# Antibody recognition of an acidic face of a bacterial 2Fe-2S ferredoxin

A lone lysine stands among the aspartates and glutamates of this site on a bacterial 2Fe-2S ferredoxin, presenting an antibody Fv with a positive charge in negative surroundings. All structures and outcomes described here came from prediction, and none from experiment.

Target sequence: MPKMTFIYPDGKRQEVEAPLGQSILEIARANDVPIEGACDGSLSCSTCHVIVEPGYYELLDPAAEDEEDMLDLAIGVTKTSRLGCQVRMTEGLDGLTVTLSEETADFYKG

Starting Fv: VH: QVQLVQSGAEVKKPGASVKVSCKAFGYIFTSRKLHWVRQAPGQGLEWVGWINPKSGRTRYAQKFQGRVTMTRDTSISTAYMELSRLRSDDTAVYYCAREGPKPFFPLASWGQGTMVTVSS VL: DIQMTQSPSSVSASVGDRVTIACQASQYIYDMVNWYQQRPGKAPQLLIYKASSLQSGVPSRFSGSGSGTDFTLTINSLQPEDFATYYCQQDYEYSDTFGGGTKLEIK

Here is the predicted structure of the unmutated complex.
């Protein structure tokens, strides 16, 4: 079973099981990681924005045009940012590590 | 083989506007963001902003917000930077630079620079 | 915004010397630093990306190191063409910020 790690705004790290074929958003929801995902993967929001650790970012399929357009609007975006609904687990991504966005942090701080 | 060719030097008075062009060769113009970076005489490099040529979306450094407009014409593979309400401290060489191929994003290809002089 | 503090602002050295230039980021940026060389009257040229990877065509006397917040560029055995200004640049946020530059002059 592949695994992945979520890094919270306070530096907390949460390692979870990451079934092949599931999106980061789906994995987060299964493990109570506070990612909003308001548009439920429809690419009409950026609330599933995560920051991918640079080494893993290089292993991802390139973001599609619609994803890039939405990321251009995101708050706190970095050059390794992705939308969590658009990245799916593969065997090559075992150990995938992402940091929760500021938008996710605000939701979590509630 | 990537080449970015910029428009020629400009001399402007305070309060005017300037529009610098950057024509791209040797790659698919819409495939990479273009950045604008300026350098005042004897000074360091200062990021102005970027444009995504595919969508036309832009991001500007806060210092230039409200005075800079970046556009492009995809039919001629050309990006533009317009700076308005010019001041003498806008005197600088303005460079366009293209991001490198994914997954690395350094500014791998640079135009030759356009000198903009603002003097009364 | 991420601030990049570069030191020294200038250095004088002789051909054959070893020179080290430092760059510090105001926050953790992993290895996401690039280094550029700018010869007088020329556009900047990429030397090193991702802290330590040499750009194609860059001589092996150039090396980069560091991670997190502290980064260095080292030039071993200076050559006459190496007298230029060097800039670090954070490549983590979209708002690319540069260090203040280090002018390397011939002694």
């Amino acid at each position: 079973m592949p695994k992945m790690t979520f890094i919270y705004p306070d530096g907390k790290r949460q390692e979870v099981e990451a079934p092949l074929g599931q999106s980061i958003l789906e994995i987060a929801r299964a493990n109570d990681v506070p990612i909003e995902g308001a548009c439920d993967g429809s690419l009409s929001c950026s609330t599933c924005h995560v920051i991918v650790e640079p080494g893993y970012y290089e292993l991802l399929d390139p973001a599609a045009e619609d994803e890039e357009d939405m990321l251009d609007l995101a708050i706190g975006v970095t050059k390794t940012s992705r939308l969590g609904c658009q990245v799916r687990m593969t065997e090559g991504l075992d150990g995938l590590t992402v940091t929760l966005s500021e938008e996710t942090a605000d939701f979590y701080k509630g | 083989q990537v080449q970015l060719v910029q428009s020629g030097a400009e001399v402007k008075k305070p309060g005017a506007s300037v529009k610098v062009s950057c024509k791209a060769f040797g790659y698919i113009f819409t495939s990479r963001k273009l950045h604008w970076v300026r350098q005042a005489p004897g000074q360091g490099l200062e990021w102005v902003g970027w444009i995504n040529p595919k969508s036309g979306r832009t991001r500007y450094a806060q210092k230039f917000q409200g005075r800079v407009t970046m556009t492009r014409d995809t039919s001629i593979s050309t990006a533009y930077m317009e700076l308005s309400r010019l001041r003498s401290d806008d005197t600088a060489v303005y460079y366009c630079a293209r991001e490198g191929p994914k997954p690395f994003f350094p500014l791998a290809s640079w135009g030759q620079g356009t000198m903009v002089t603002v003097s009364s | 915004d991420i601030q990049m503090t570069q030191s020294p602002s200038s250095v004088s050295a002789s051909v054959g010397d070893r020179v080290t230039i430092a760059c510090q980021a105001s926050q953790y940026i992993y290895d996401m630093v690039n280094w550029y060389q700018q010869r007088p009257g020329k556009a900047p040229q990429l030397l090193i990306y991702k802290a330590s990877s040499l750009q194609s065509g860059v001589p092996s006397r150039f090396s980069g190191s560091g991670s997190g917040t502290d980064f260095t560029l080292t030039i071993n055995s200076l050559q006459p063409e190496d007298f230029a200004t060097y800039y670090c640049q954070q490549d983590y946020e979209y708002s690319d910020t540069f260090g203040g530059g280090t002018k390397l002059e011939i002694k």

The prefixes H: and L: mark the binder's heavy and light chains, each numbered sequentially. Target residues have no prefix.

At the start, the lysine, K79, formed salt bridges with L:D91 and L:D96. The acids E58, E65, E68 and D72 paired with L:K50, H:K54, H:K102 and H:K33, respectively, while aromatic side chains lay against P54, Y57 and T78. Each candidate was made from the running best and compared with it.

## H:E99N, L:Y30F and L:D91F

This candidate was predicted to diminish binding and was set aside. No reliable pose emerged, so its contacts were unknown. L:D91F removed a CDR-L3 carboxylate that had paired with K79, a plausible cost, though inseparable from the other substitutions.

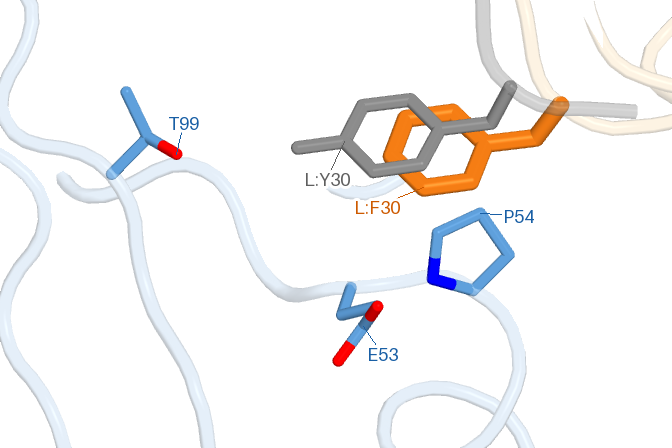
L:Y30F near E53, P54 and T99, with the old side chain gray, the new one orange and target residues blue. Each close-up shows one of several predicted models, with close polar atoms joined by dashes; the text counts only contacts that most of the models share.

## H:N52L, L:D31S and L:Y94H

The substitutions were predicted to be harmless but no help, and the start remained the running best. In CDR-H2, leucine gave up the asparagine's hydrogen bond to D72. L:H94 preserved packing along V77, T78 and K79 and added a hydrogen bond to the T78 backbone, perhaps compensating.

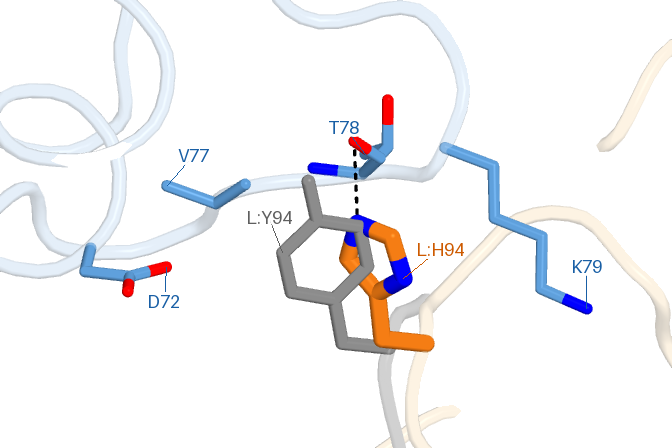
L:Y94H beside D72, V77, T78 and K79.

## H:K33H, H:P103Y and H:F105I

Expected to reduce affinity sharply, this set was dropped. The complex could not be modelled with confidence. Mostly neutral histidine would probably replace the CDR-H1 salt bridge to D72 poorly, and the other substitutions altered CDR-H3 residues that had rested on Y57.

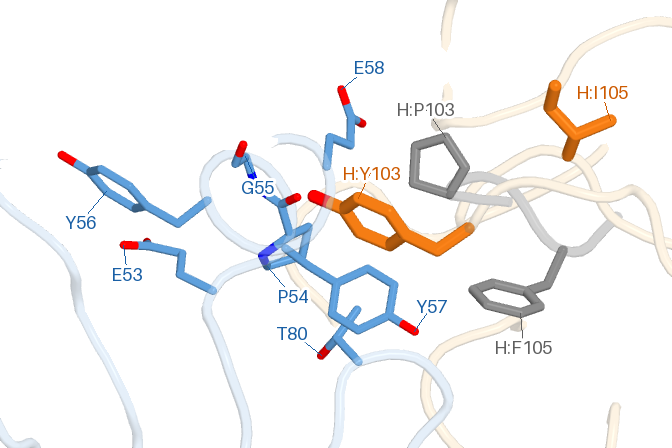
H:P103Y and H:F105I, laid onto the earlier pose, near P54, Y57, E58 and T80.

## H:N52S, H:R57L and L:D96N

The candidate scored level with the start and was not kept. Leucine covered D72 and L73 as arginine had. The H:N52 hydrogen bond and the L:D96 salt bridge disappeared, losses possibly offset by a new pairing of H:K54 with D69.

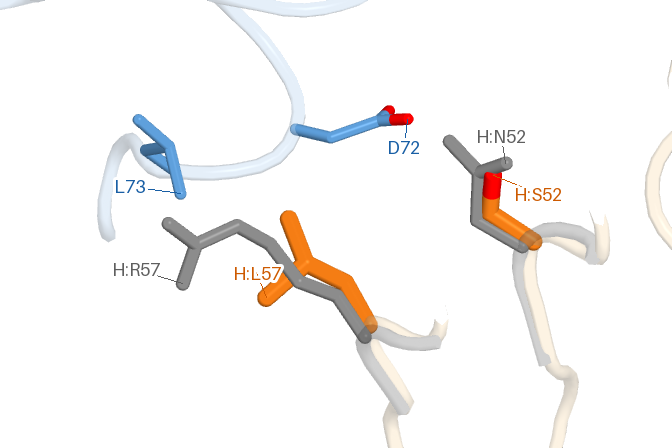
H:R57L and H:N52S near D72 and L73, with the old binder laid onto the new pose.

## H:W50H, H:F105E and L:K50W

These changes were computed to be neutral, leaving the start in place. Packing against D72 and Y57 was lost, along with the CDR-L2 salt bridge to E58. The contacts did not explain why this cost so little.

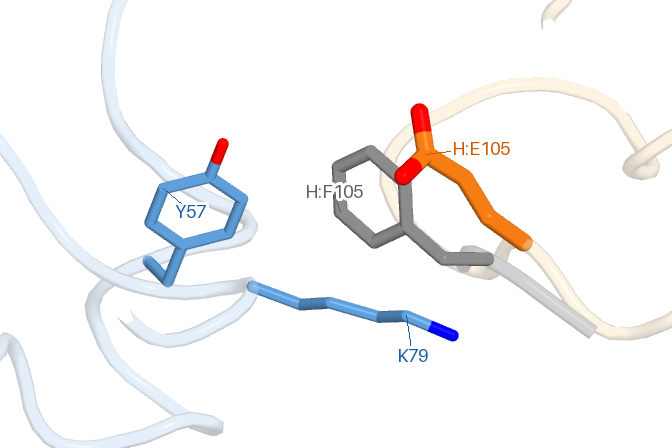
H:F105E beside Y57 and K79.

## H:P103E, L:Y30W and L:D31Y

This combination was predicted to boost binding greatly and became the running best. In CDR-L1, L:D31 had only grazed P54. Tyrosine lay against P54 and E58 and hydrogen-bonded to E58 and the backbone of P54 and G55, while L:W30 still covered E53 and P54.

Exchanging a carboxylate for a longer, neutral hydrogen-bond donor probably suited this acidic patch, although no substitution was tested alone. The gain came even though H:E103 put a negative charge near E58.

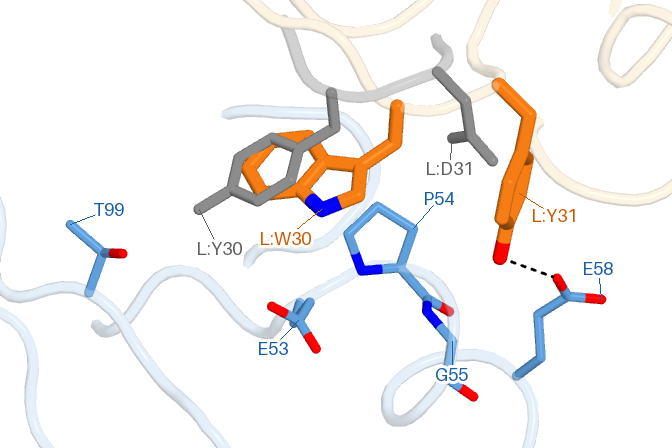
L:D31Y and L:Y30W with E53, P54, G55 and E58.

## H:R57K, H:R59L and H:F105S

The candidate scored far below the new running best and was discarded. H:K57 touched D72 where arginine had covered L73, and the other two positions lost their faint contacts. Neighbouring H:F104 also lost its backbone hydrogen bond to K79, suggesting that part of the damage was indirect.

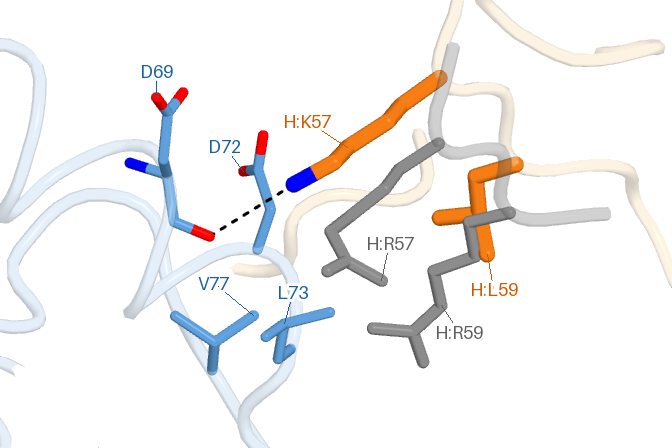
H:R57K and H:R59L near D69, D72, L73 and V77.

## H:L34N, H:L107I and L:W30Y

Computed to be unfavorable, these substitutions were not retained. Neither heavy-chain position held a lasting target contact, and tyrosine met E53 and P54 as tryptophan had. The contacts offered no clear cause; a smaller ring or disturbed packing within the Fv may have contributed.

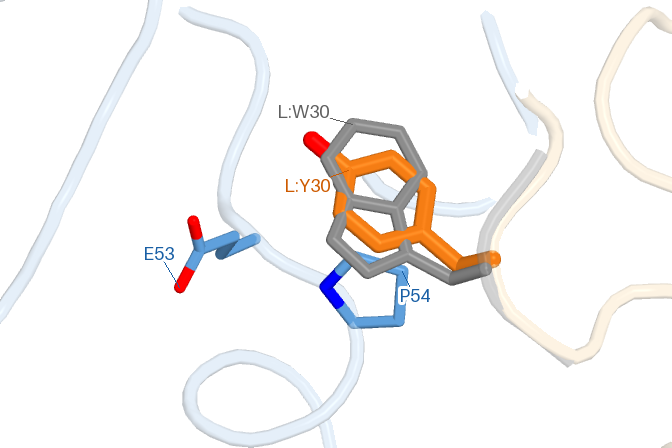
L:W30Y against E53 and P54.

## H:E103G, H:F104Y and L:Y92A

This set was predicted to be very harmful and went no further. H:F104 had nestled against Y57, E58 and T80, whereas tyrosine found no stable contact. L:A92 lost the packing on T78 and the main-chain hydrogen bond with K79, suggesting that the ring had helped position the CDR-L3 backbone.

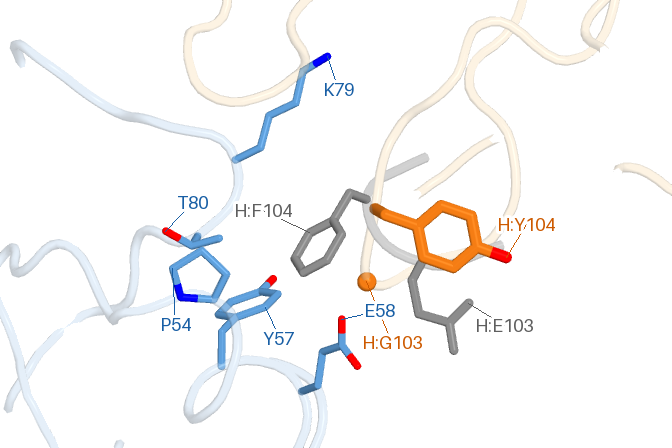
H:F104Y and H:E103G near Y57, E58, K79 and T80.

## H:P101D, L:Y92F and L:Y94R

Together these were expected to enhance affinity, and all were carried forward. L:R94 stretched along V77, T78 and K79 like the tyrosine before it, but added salt bridges to E68 and D72 and a hydrogen bond to the T78 backbone. Its aliphatic stem and charged tip seemed well matched to a loop bordered by acids. L:F92 packed against I51 and T78 without needing a hydroxyl, and H:D101 stayed off the target.

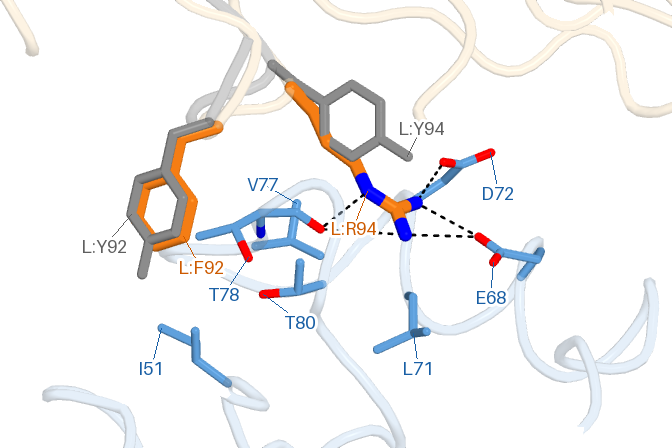
L:Y94R and L:Y92F with I51, E68, D72, V77 and T78.

## H:F104G, L:W30Y and L:F92Y

Binding was predicted to diminish markedly, so the running best stood. Glycine removed the ring that had covered Y57, E58 and T80, probably the main loss. Both light-chain tyrosines preserved packing, although L:Y30 lacked the hydrogen bond that tryptophan had made to E53.

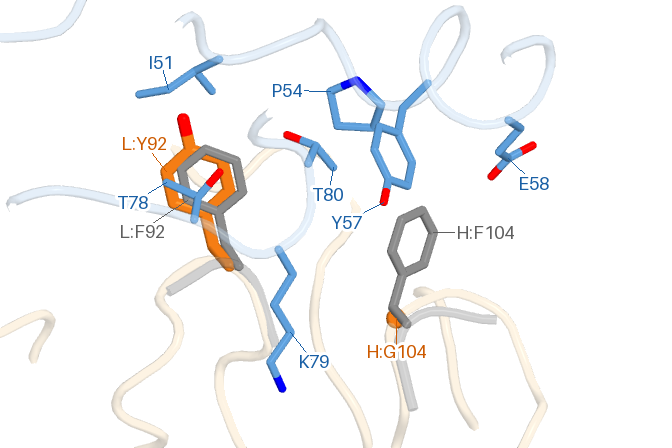
L:F92Y and H:F104G among I51, Y57, E58, T78, K79 and T80.

## H:F104Y, L:W30Y and L:Y31D

This candidate was computed to be strongly unfavorable and was set aside. Here H:Y104 retained most of the phenylalanine's contacts, but L:D31 lost the hydrogen bonds to P54, G55 and E58, and L:Y30 the one to E53. That pattern supported a role for CDR-L1 in the earlier gain.

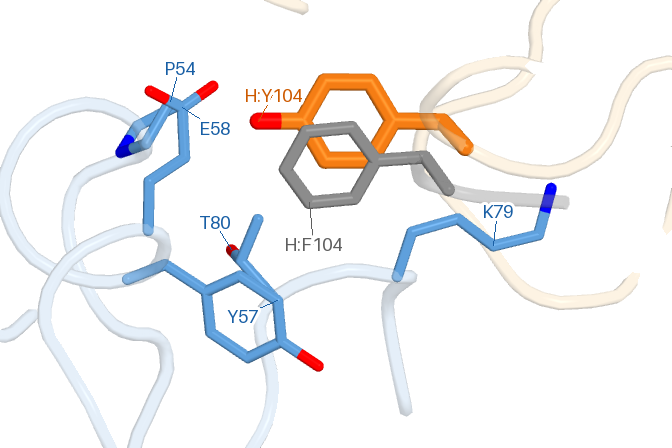
H:F104Y beside Y57, E58, K79 and T80.

## H:W50R, H:F104S and L:R94Q

The trio scored below the running best and was dropped. Glutamine kept the hydrogen bond to T78 but could not form salt bridges with E68 and D72. Neither H:R50 nor H:S104 engaged the target. New contacts from H:R57 and H:F105 may have cushioned the loss.

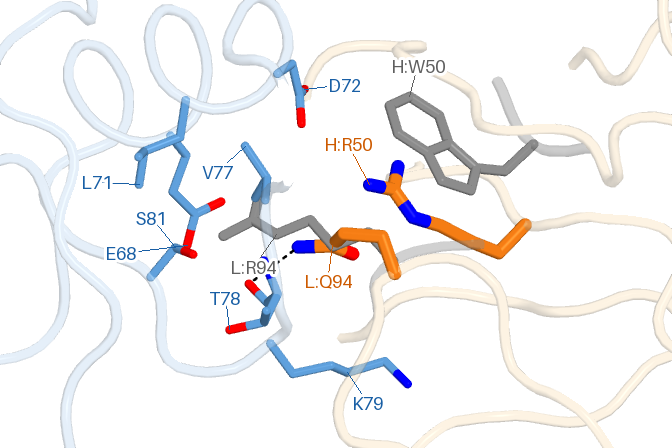
L:R94Q and H:W50R near E68, D72, V77 and T78.

## H:R57A, L:F92Y and L:D96K

These substitutions were expected to reduce affinity severely and were not adopted. Without a dependable pose, the explanation remained tentative. Alanine removed a side chain that had reached D69 and L73, while L:K96 placed a positive charge where it might repel K79.

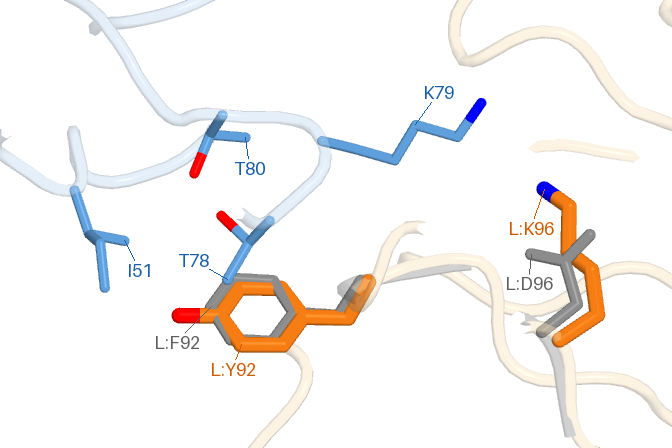
L:F92Y and L:D96K with I51, T78, K79 and T80.

## L:W30Y, L:F92Y and L:R94Y

Restoring these starting tyrosines was predicted to be harmful, and the running best was unchanged. Much of the packing survived, but L:Y94 lacked the salt bridges to E68 and D72, and hydrogen bonds to T78 and E53 vanished. Covering the surface was apparently less useful without these polar interactions.

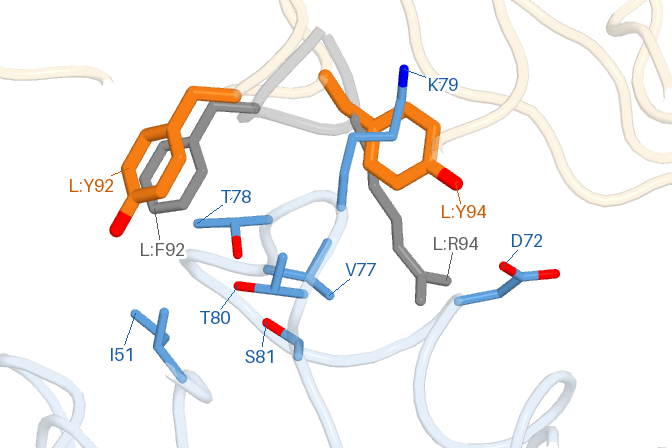
L:R94Y and L:F92Y near I51, D72, V77, T78 and K79.

## H:W50V, H:E103P and H:F105W

The candidate scored above the running best and replaced it. H:W105 lay against Y57 and K79, where phenylalanine had merely brushed K79. Proline removed the negative charge beside E58, and L:D96 regained its salt bridge to K79. Better packing and less repulsion probably outweighed the lost contact between H:W50 and D72.

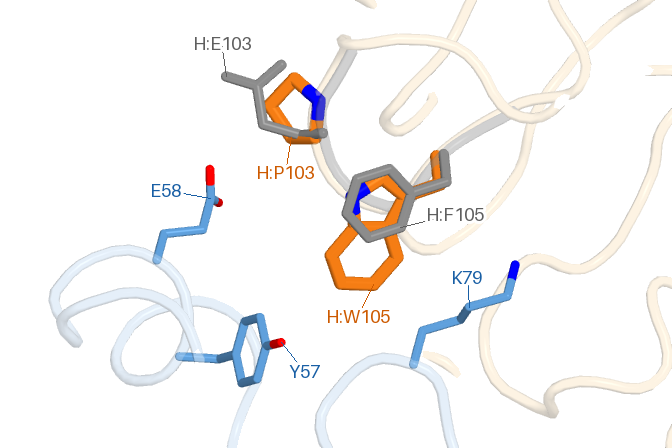
H:F105W and H:E103P beside Y57, E58 and K79.

## H:K33H, H:R59L and L:E93Y

This set was computed to be highly unfavorable and was not kept. Histidine reduced the salt bridge with D72 to a hydrogen bond, and leucine lost the arginine's bond to the D72 backbone. The binder shifted, and new packing on L73 and T78 apparently could not compensate.

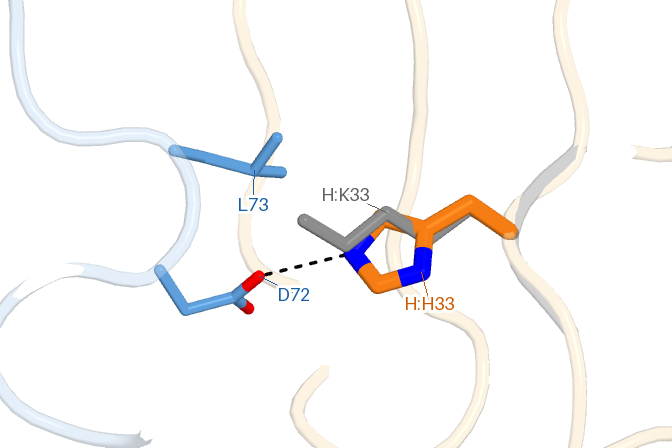
H:K33H near D72 and L73, with the old binder laid onto the new pose.

## The resulting design

The best design overall was the candidate that introduced H:W50V, H:E103P and H:F105W. It scored far above the start and had a confidently predicted interface. With H:P103 restored, its net substitutions were H:W50V, H:P101D, H:F105W, L:Y30W, L:D31Y, L:Y92F and L:Y94R.

Final Fv: VH: QVQLVQSGAEVKKPGASVKVSCKAFGYIFTSRKLHWVRQAPGQGLEWVGVINPKSGRTRYAQKFQGRVTMTRDTSISTAYMELSRLRSDDTAVYYCAREGDKPFWPLASWGQGTMVTVSS VL: DIQMTQSPSSVSASVGDRVTIACQASQYIWYMVNWYQQRPGKAPQLLIYKASSLQSGVPSRFSGSGSGTDFTLTINSLQPEDFATYYCQQDFERSDTFGGGTKLEIK

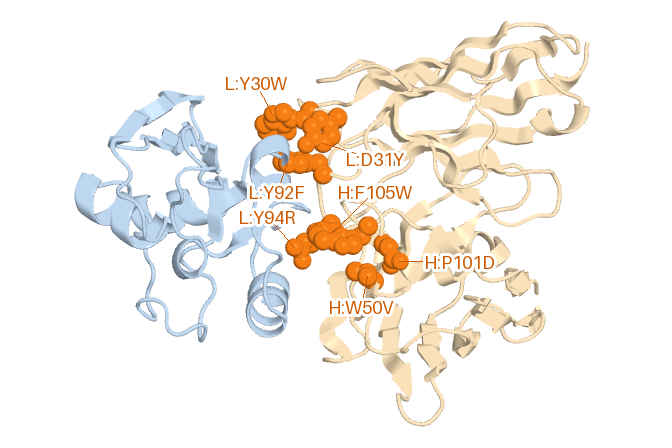
The final complex, with the target pale blue, the binder pale orange and side chains that differ from the start as orange spheres.

## What this ferredoxin asks of a binder

Because substitutions came in groups, the preferences of single positions remained inferences. The predictions favored locally matched charge: H:K33 and L:R94 at D72, with the arginine also reaching E68, H:K54 at E65, and the carboxylates L:D91 and L:D96 at K79. H:R57 and H:R59 added hydrogen bonds to the target backbone.

Between the charges, they favored aromatic side chains: H:F104 and H:W105 over Y57, L:F92 against I51 and T78, and L:W30 and L:Y31 around P54, with the tyrosine also supplying hydrogen bonds.

They disfavored candidates that stripped the ring from H:F104 or L:92, neutralized H:K33, H:R59, L:D91 or L:R94, or put lysine at L:96. Acids near E58, at L:31 or H:103, also appeared best avoided.